Nanobody binding to a cold-shock protein from Methylocystis

The target is a cold-shock protein, or possibly one domain of it, from an unclassified Methylocystis. The site is a face of β-strands with exposed aromatic rings, bordered by loops that carry arginines.

Target sequence: MQLGTIKYYSPERGFGFVRPDSGGASVFFHSDVLQHARIEGVTPGLKVYFETAADLRRGTEWVEKVKPGGAPIASKGTTP

Starting nanobody: QVQLVESGGRLVQTGGSLRLSCAASGDTSDIIEVGWFRQAPGKEREFVAAIYLIIGDTYYADSVAGRFTISRDNAKNTVALQMNSLKPEDTAIYYCAAALPSNPRLEYTYWGQGTQVTVSS

Structure prediction before any mutation:
């Protein structure tokens, strides 16, 4: 999976775009990938891990899976 | 329920420039992406360039990167393809196409009839 940043999300329209942090074009996602990953409170700037699928013949690419991304909540929770 | 019409294709010389236009009409509010494709005689249709209408992001096939630019005109229902440094291998029928959501992806559902671009030596 690669790390990305949510660029646009519309719950009313049921889709959004995630931009790879490594660069390149944003990738389309359907809201169902968020539901399957149980990600809530999605706004631009949210970090997610994602995988893509593509149809190169049709020139389309989309997010197949997401997981919560970004840095762990502060303290790291490493206390034994 | 979306109609796409390409215009601007013509004969140009190698090294020349050409601007194609794609006009959309009908129920265009659900269009997410507009793409340009091309098909030369005896070859499969290939992707050229696309623009996401909401966020403005663009992307290009390697064969045209740095030479072609896709953009959205002020009318919002028109997408243009500026083609610079044209080569004979750019000769093809150019199609614009509109992509709509089709869970889990976008699908190019509507296609124009095409406009012929011919690049002479």
């Amino acid at each position: 999976m690669q790390l990305g940043t949510i660029k646009y999300y519309s719950p009313e329209r049921g889709f959004g775009f995630v931009r790879p942090d490594s660069g390149g074009a944003s990738v389309f996602f359907h809201s169902d990938v968020l539901q399957h990953a149980r990600i809530e409170g999605v706004t631009p700037g949210l970090k997610v891990y994602f995988e893509t699928a593509a149809d190169l013949r049709r020139g389309t690419e989309w997010v197949e899976k997401v997981k919560p991304g970004g840095a762990p909540i502060a303290s790291k929770g490493t206390t034994p | 329920q979306v109609q796409l019409v390409e215009s601007g294709g013509r004969l140009v010389q190698t090294g020349g420039s050409l601007r194609l236009s794609c006009a959309a009409s009908g129920d265009t509010s659900d269009i997410i992406e507009v793409g340009w494709f091309r098909q030369a005689p005896g070859k499969e249709r290939e992707f050229v360039a696309a623009i996401y209408l909401i966020i403005g992001d663009t992307y290009y096939a390697d064969s045209v990167a740095g030479r072609f630019t896709i953009s959205r005109d002020n009318a919002k229902n028109t997408v243009a393809l500026q083609m610079n440094s044209l080569k004979p291998e750019d000769t093809a029928i150019y199609y614009c196409a509109a992509a709509l959501p089709s869970n889990p992806r976008l699908e190019y559902t509507y296609w124009g009839q095409g406009t012929q671009v011919t690049v002479s030596s």

The target's strands present Y8, F15, F17, F28, H30 and W62, along with K7, G59 and T60. Its loops add R13, A25, S26, L56, R57 and R58. Numbering is sequential along each chain and follows no antibody scheme. All structures and binding effects here are computed, and none has been measured.

1. The first design makes L106->G in the binder's CDR3, where the leucine rests on target F28. The variant is predicted to associate less readily than the starting nanobody, and it has no reliable bound pose. Glycine probably leaves the ring without its hydrophobic cover, and L106 stays.

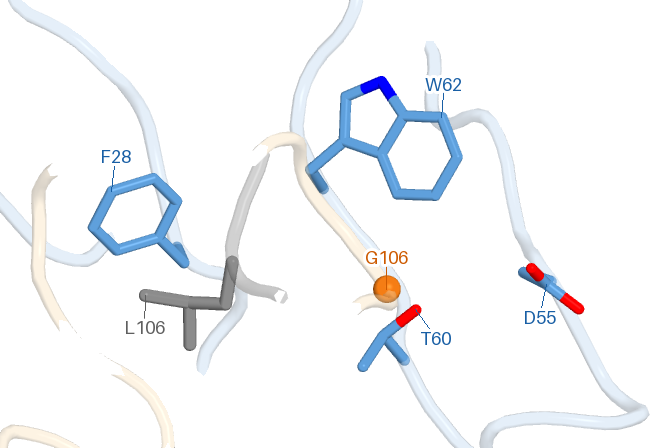
L106->G laid onto the starting pose, with the old side chain in gray, the new residue in orange and target F28, D55, T60 and W62 in blue. Each close-up shows one of several predicted models, with close polar atoms joined by dashes; a bond that most other predictions lack is treated as absent in the text.

2. L106->F puts a ring in place of that same leucine on target F28. Predicted binding is essentially unchanged, so the leucine remains. Phenylalanine touches target F28 and T60, while binder D57 loses its salt bridge to target K7. Either large hydrophobic side chain seems to serve.

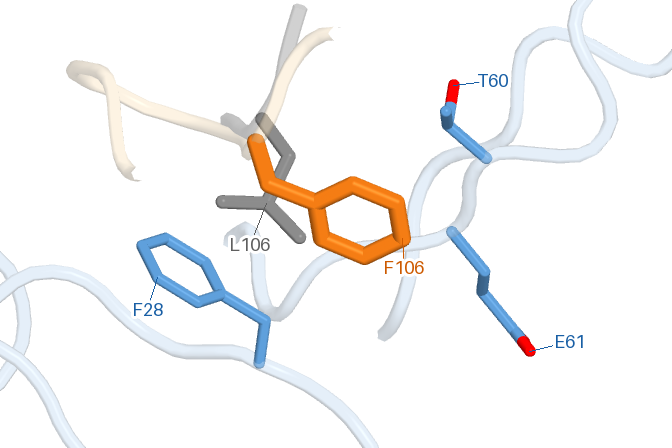
L106->F beside target F28, T60 and E61.

3. Y108->R replaces a CDR3 tyrosine that lies against target R58 and T60. I'd call this a predicted loss for binding, and it is dropped. No dependable pose emerges, but a positive charge beside target R58 is a plausible cause.

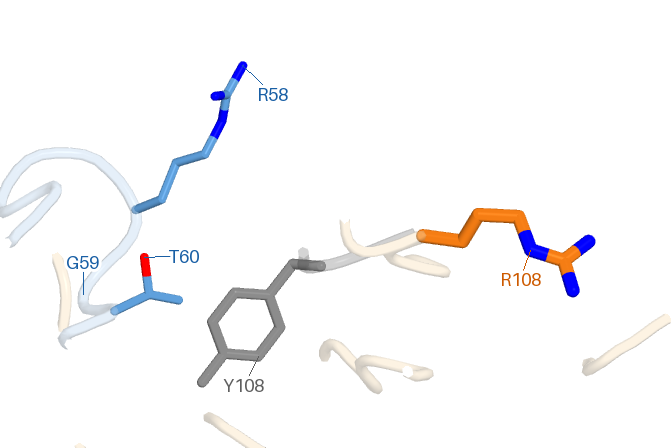
Y108->R laid onto the starting pose, near target R58, G59 and T60.

4. S29->T alters a CDR1 serine whose backbone hydrogen-bonds to target R13. The substitution is expected to leave binding about as it is and is not kept. Threonine makes the same bond, as one would expect of a main-chain contact.

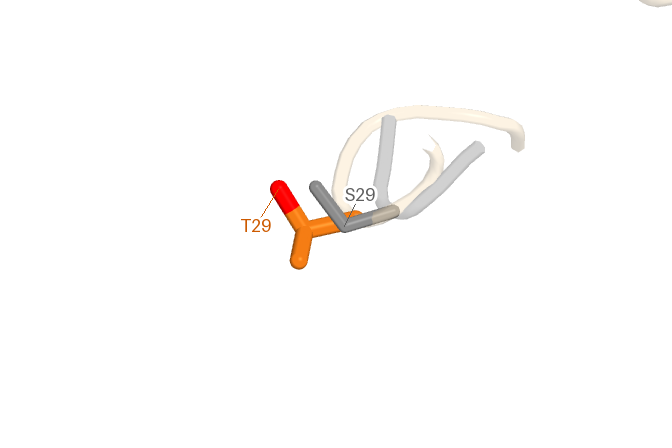
S29->T, with no target residue close enough to be drawn.

5. This design pairs D30->E in CDR1 with D57->G in CDR2. Binder D30 only grazes target R13, whereas D57 forms salt bridges with target K7 and R19 and hydrogen bonds with S26. Computed affinity holds about level, and neither substitution is carried forward. Glycine has no steady contact, but the longer E30 makes a salt bridge to target R13, and binder I32 and P101 settle against target F28. Gains may be offsetting losses.

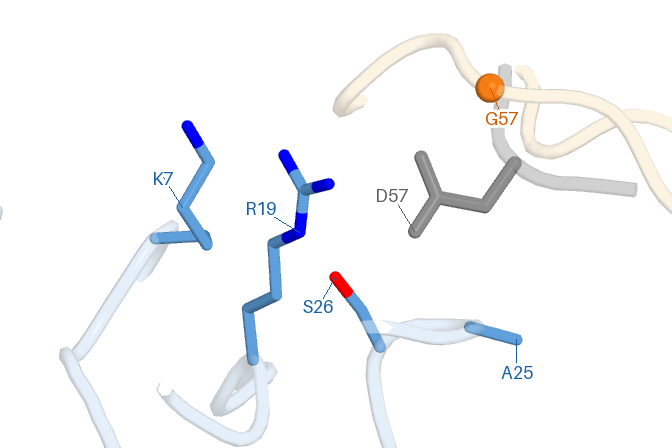
D57->G near target K7, R19, A25 and S26.

6. D57->L changes only the aspartate that engages target K7, R19 and S26. The variant is modelled to associate less readily than the starting nanobody and is set aside. Its pose is uncertain, but leucine probably fits poorly among polar groups it cannot bond with, where glycine would at least leave room for water.

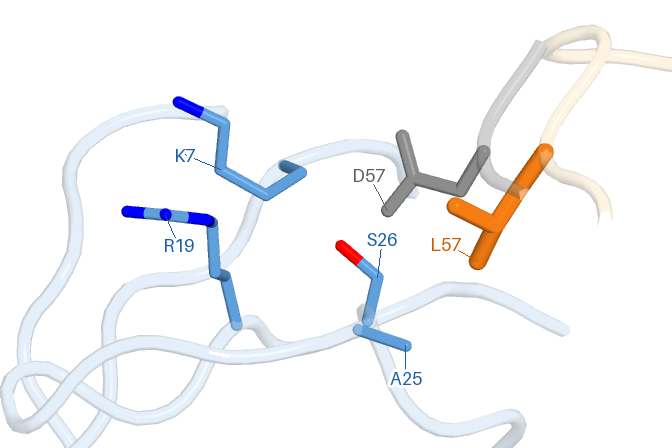
D57->L near target K7, R19, A25 and S26.

7. Y52->L replaces the CDR2 tyrosine that leans on target F17. Predicted binding improves, making this the best design so far. Leucine keeps that contact, binder P101 gains target F28, and binder E107 forms a salt bridge with target R58. Meanwhile binder I55 leaves target F17, and binder D57 loses its salt bridges. The smaller side chain may let the nanobody seat better on the aromatic face.

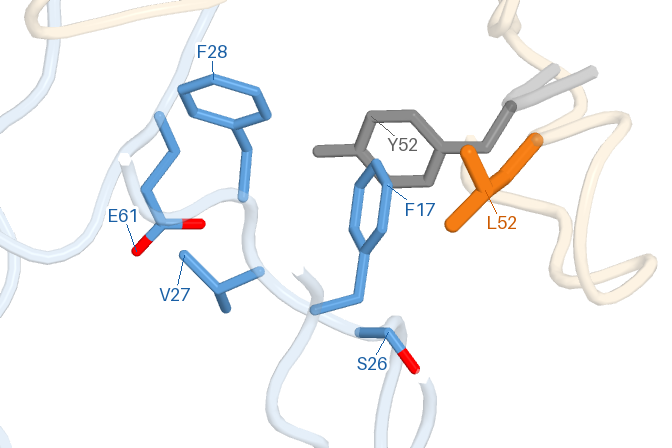
Y52->L among target F17, S26, V27, F28 and E61.

8. E33->R reverses the charge of a CDR1 residue that has no steady target contact. I'd call it neutral for predicted binding, so E33 stays. The arginine lies against target T60, while binder P104 shifts from target W62 to H30 and binder N103 loses H30. This looks like an even trade of contacts.

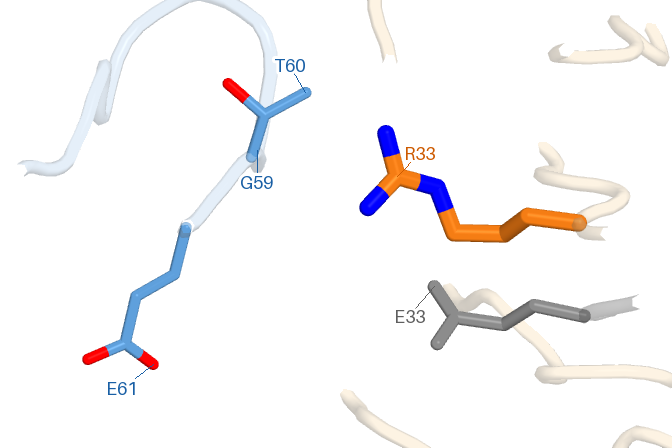
E33->R beside target G59, T60 and E61.

9. P101->L replaces a CDR3 proline that now sits on target F15 and F28. The substitution is predicted to weaken binding greatly and is discarded. With no reliable pose, I can only infer that proline's compact ring suits this spot or helps shape the loop.

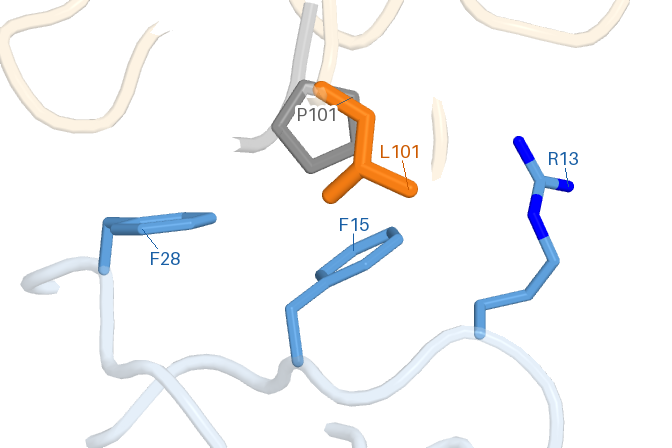
P101->L near target R13, F15 and F28.

10. R105->G and L106->F come together in CDR3. Binder R105 lies on target W62, near the like charge of target R58, and binder L106 covers target F28. Computed affinity falls below the best design so far, and both are dropped. Phenylalanine again touches target F28 and T60, but glycine only brushes F28 and W62. Since L106->F alone is neutral in the starting nanobody, lost packing on W62 is the likelier cause.

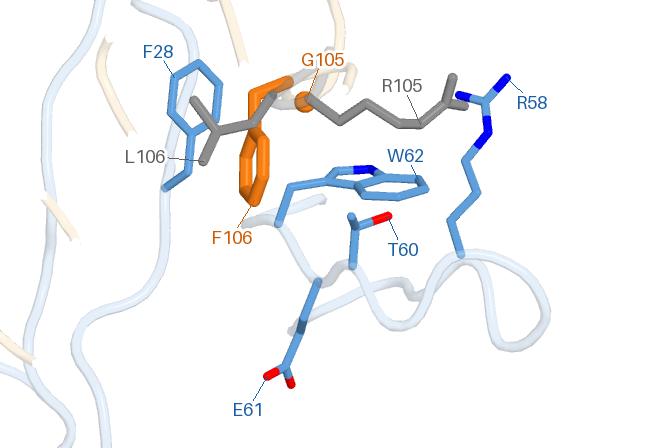
R105->G and L106->F with target F28, R58, T60 and W62.

11. P101->R puts a long, charged side chain in place of the proline on target F15 and F28. The variant is predicted to associate far less readily than the best design so far, so proline stays. There is no trustworthy pose. Lost packing, a looser loop or repulsion from target R13 could each contribute.

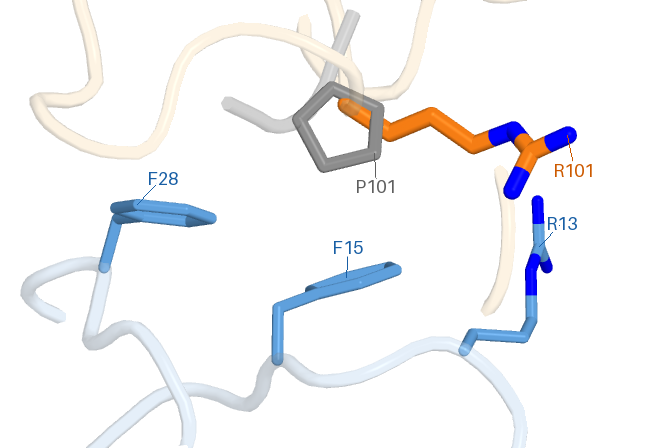
P101->R near target R13, F15 and F28.

12. I32->V trims a CDR1 isoleucine that contacts target F15, F17 and F28. Modelled binding improves, and the substitution joins Y52->L in the best design so far. Valine keeps F15 and F17 but gives up F28, while binder I55 returns to target F17. Less bulk may let the neighbouring side chains fit more comfortably.

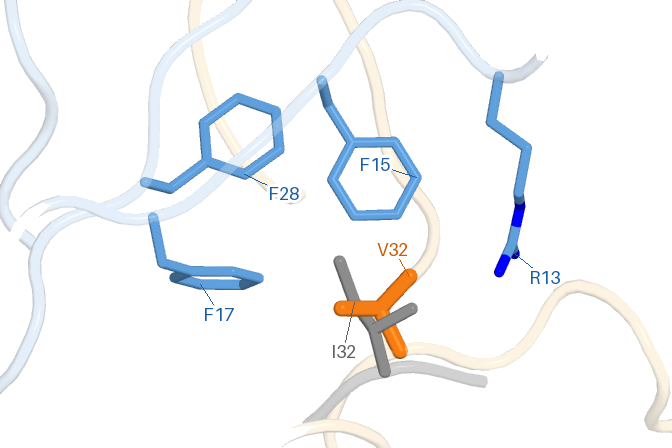
I32->V among target R13, F15, F17 and F28.

13. N103->D and Y108->P both alter CDR3. Binder N103 touches target H30 and hydrogen-bonds to target D32, while binder Y108 rests on target T60. I'd call the pair a predicted loss, and it is not kept. The aspartate merely grazes target F28 and the proline target R58, and binder P104 comes off target W62. Repulsion between the new carboxylate and target D32 is plausible, though this design cannot separate the substitutions.

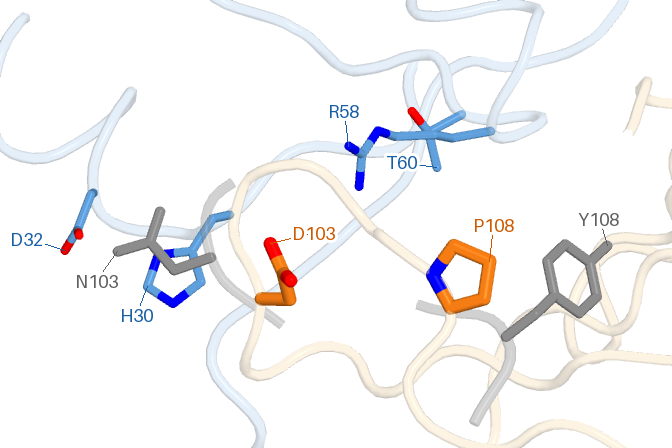
N103->D and Y108->P with target H30, D32, R58 and T60.

14. E33->R is combined with Y108->P, replacing a glutamate without steady contacts and the tyrosine on target T60. Together they are predicted to strengthen binding, and both enter the best design so far. Binder R33 lies on T60 and hydrogen-bonds to the backbone of target R58 and G59. Proline hardly reaches the target, framework F47 gains target R58, and binder N103 lets go of target H30 and D32. Since E33->R alone is neutral in design 8, removing the tyrosine may give the arginine access to that backbone, but the credit belongs to the pair.

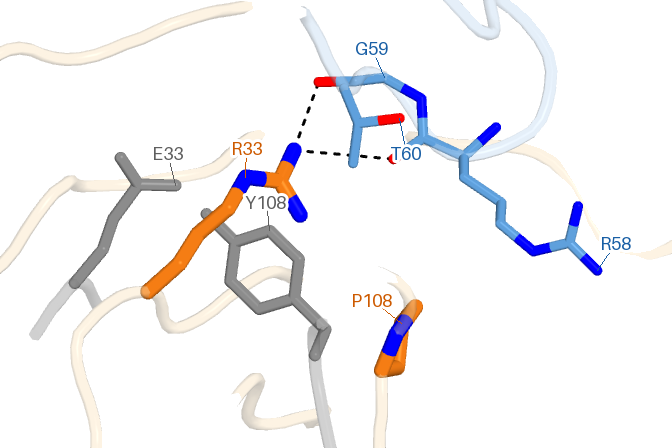
E33->R and Y108->P beside target R58, G59 and T60.

15. P101->K replaces the proline that still sits on target F15 and F28. Computed affinity is about that of the best design so far, which keeps its proline. Lysine lies along target R13 and F15 and hydrogen-bonds to the R13 backbone despite the like charge, while binder D30 loses its salt bridge to R13. So proline is not indispensable, nor is a positive charge ruled out. The contrast with leucine and arginine may reflect lysine's slim, flexible chain or the substitutions adopted since.

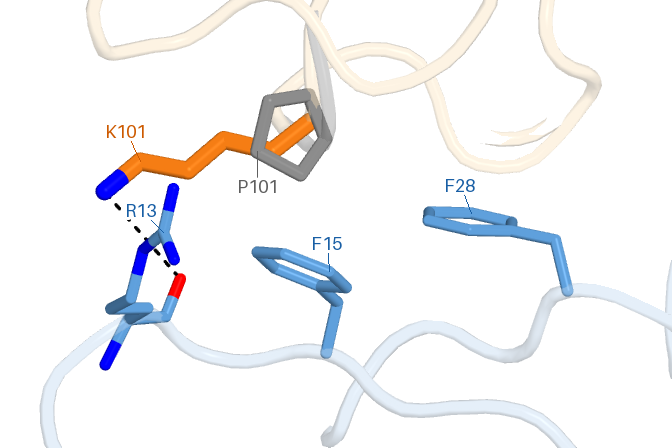
P101->K near target R13, F15 and F28.

16. L52->Y restores the original CDR2 tyrosine, alongside N103->L in CDR3. Binder L52 contacts target F17, and N103 now only skims target F28. The variant is expected to associate less readily than the best design so far and is dropped. The new residues make much the same contacts, but binder I54 loses target F17. Design 7 makes me suspect the tyrosine's bulk, although N103->L may contribute.

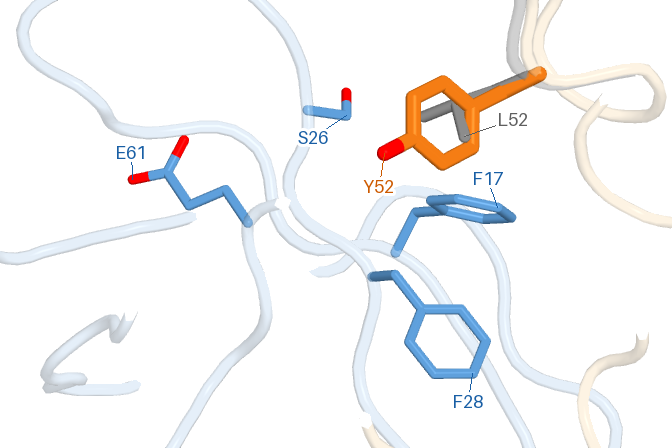
L52->Y among target F17, S26, F28 and E61.

17. Y59->N shortens a CDR2 residue that lies against target A25 and hydrogen-bonds to the backbone of target S26. Predicted binding improves on the best design so far, and the substitution is kept. Asparagine bonds to the backbone of target G59 instead, perhaps helping to secure the segment that binder R33 holds. Binder I54 loses target F17 here too, so that loss alone does not explain design 16.

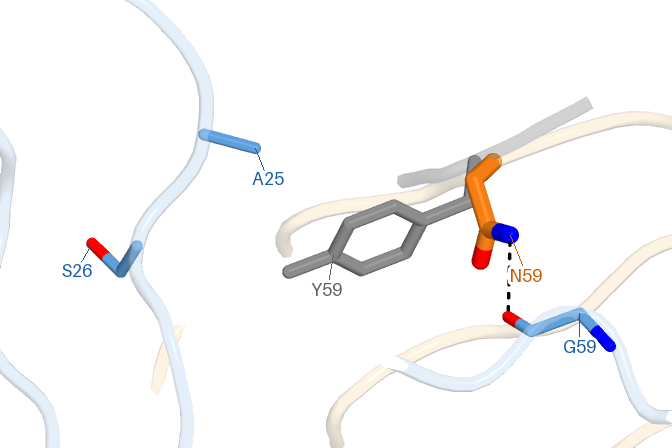
Y59->N near target A25, S26 and G59.

The best design overall is design 17, carrying I32->V, E33->R, Y52->L, Y59->N and Y108->P. It is predicted to bind far better than the starting nanobody, and its interface is modelled with confidence.

Final nanobody: QVQLVESGGRLVQTGGSLRLSCAASGDTSDIVRVGWFRQAPGKEREFVAAILLIIGDTNYADSVAGRFTISRDNAKNTVALQMNSLKPEDTAIYYCAAALPSNPRLEPTYWGQGTQVTVSS

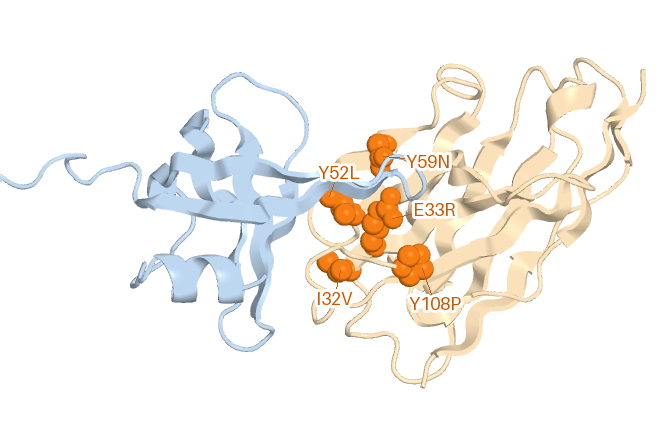
The final complex, with the target in pale blue, the binder in pale orange and the side chains that differ from the start as orange spheres.

The predictions favor modestly sized hydrophobic side chains over the target's aromatic face. Binder V32, L52, I54 and I55 cover target Y8, F15 and F17, and the smaller residue does better at both 32 and 52. In CDR3, P101 covers target F15 and F28, P104 meets H30, R105 lies on W62, and position 106 suits leucine or phenylalanine against F28.

Around that core, they favor polar groups that reach the target's backbone: binder R33, together with P108, at target R58 and G59, binder N59 at G59, and binder D57 at S26. Framework F37 and F47 lie against target R58, while binder D30 and E44 pair with target R13 and R57, respectively. In the binder, the predictions argue against glycine at 106, leucine at 57, arginine at 108 and especially leucine or arginine at 101. Glycine at 105 and aspartate at 103 also look unfavorable, though that evidence comes only from paired substitutions.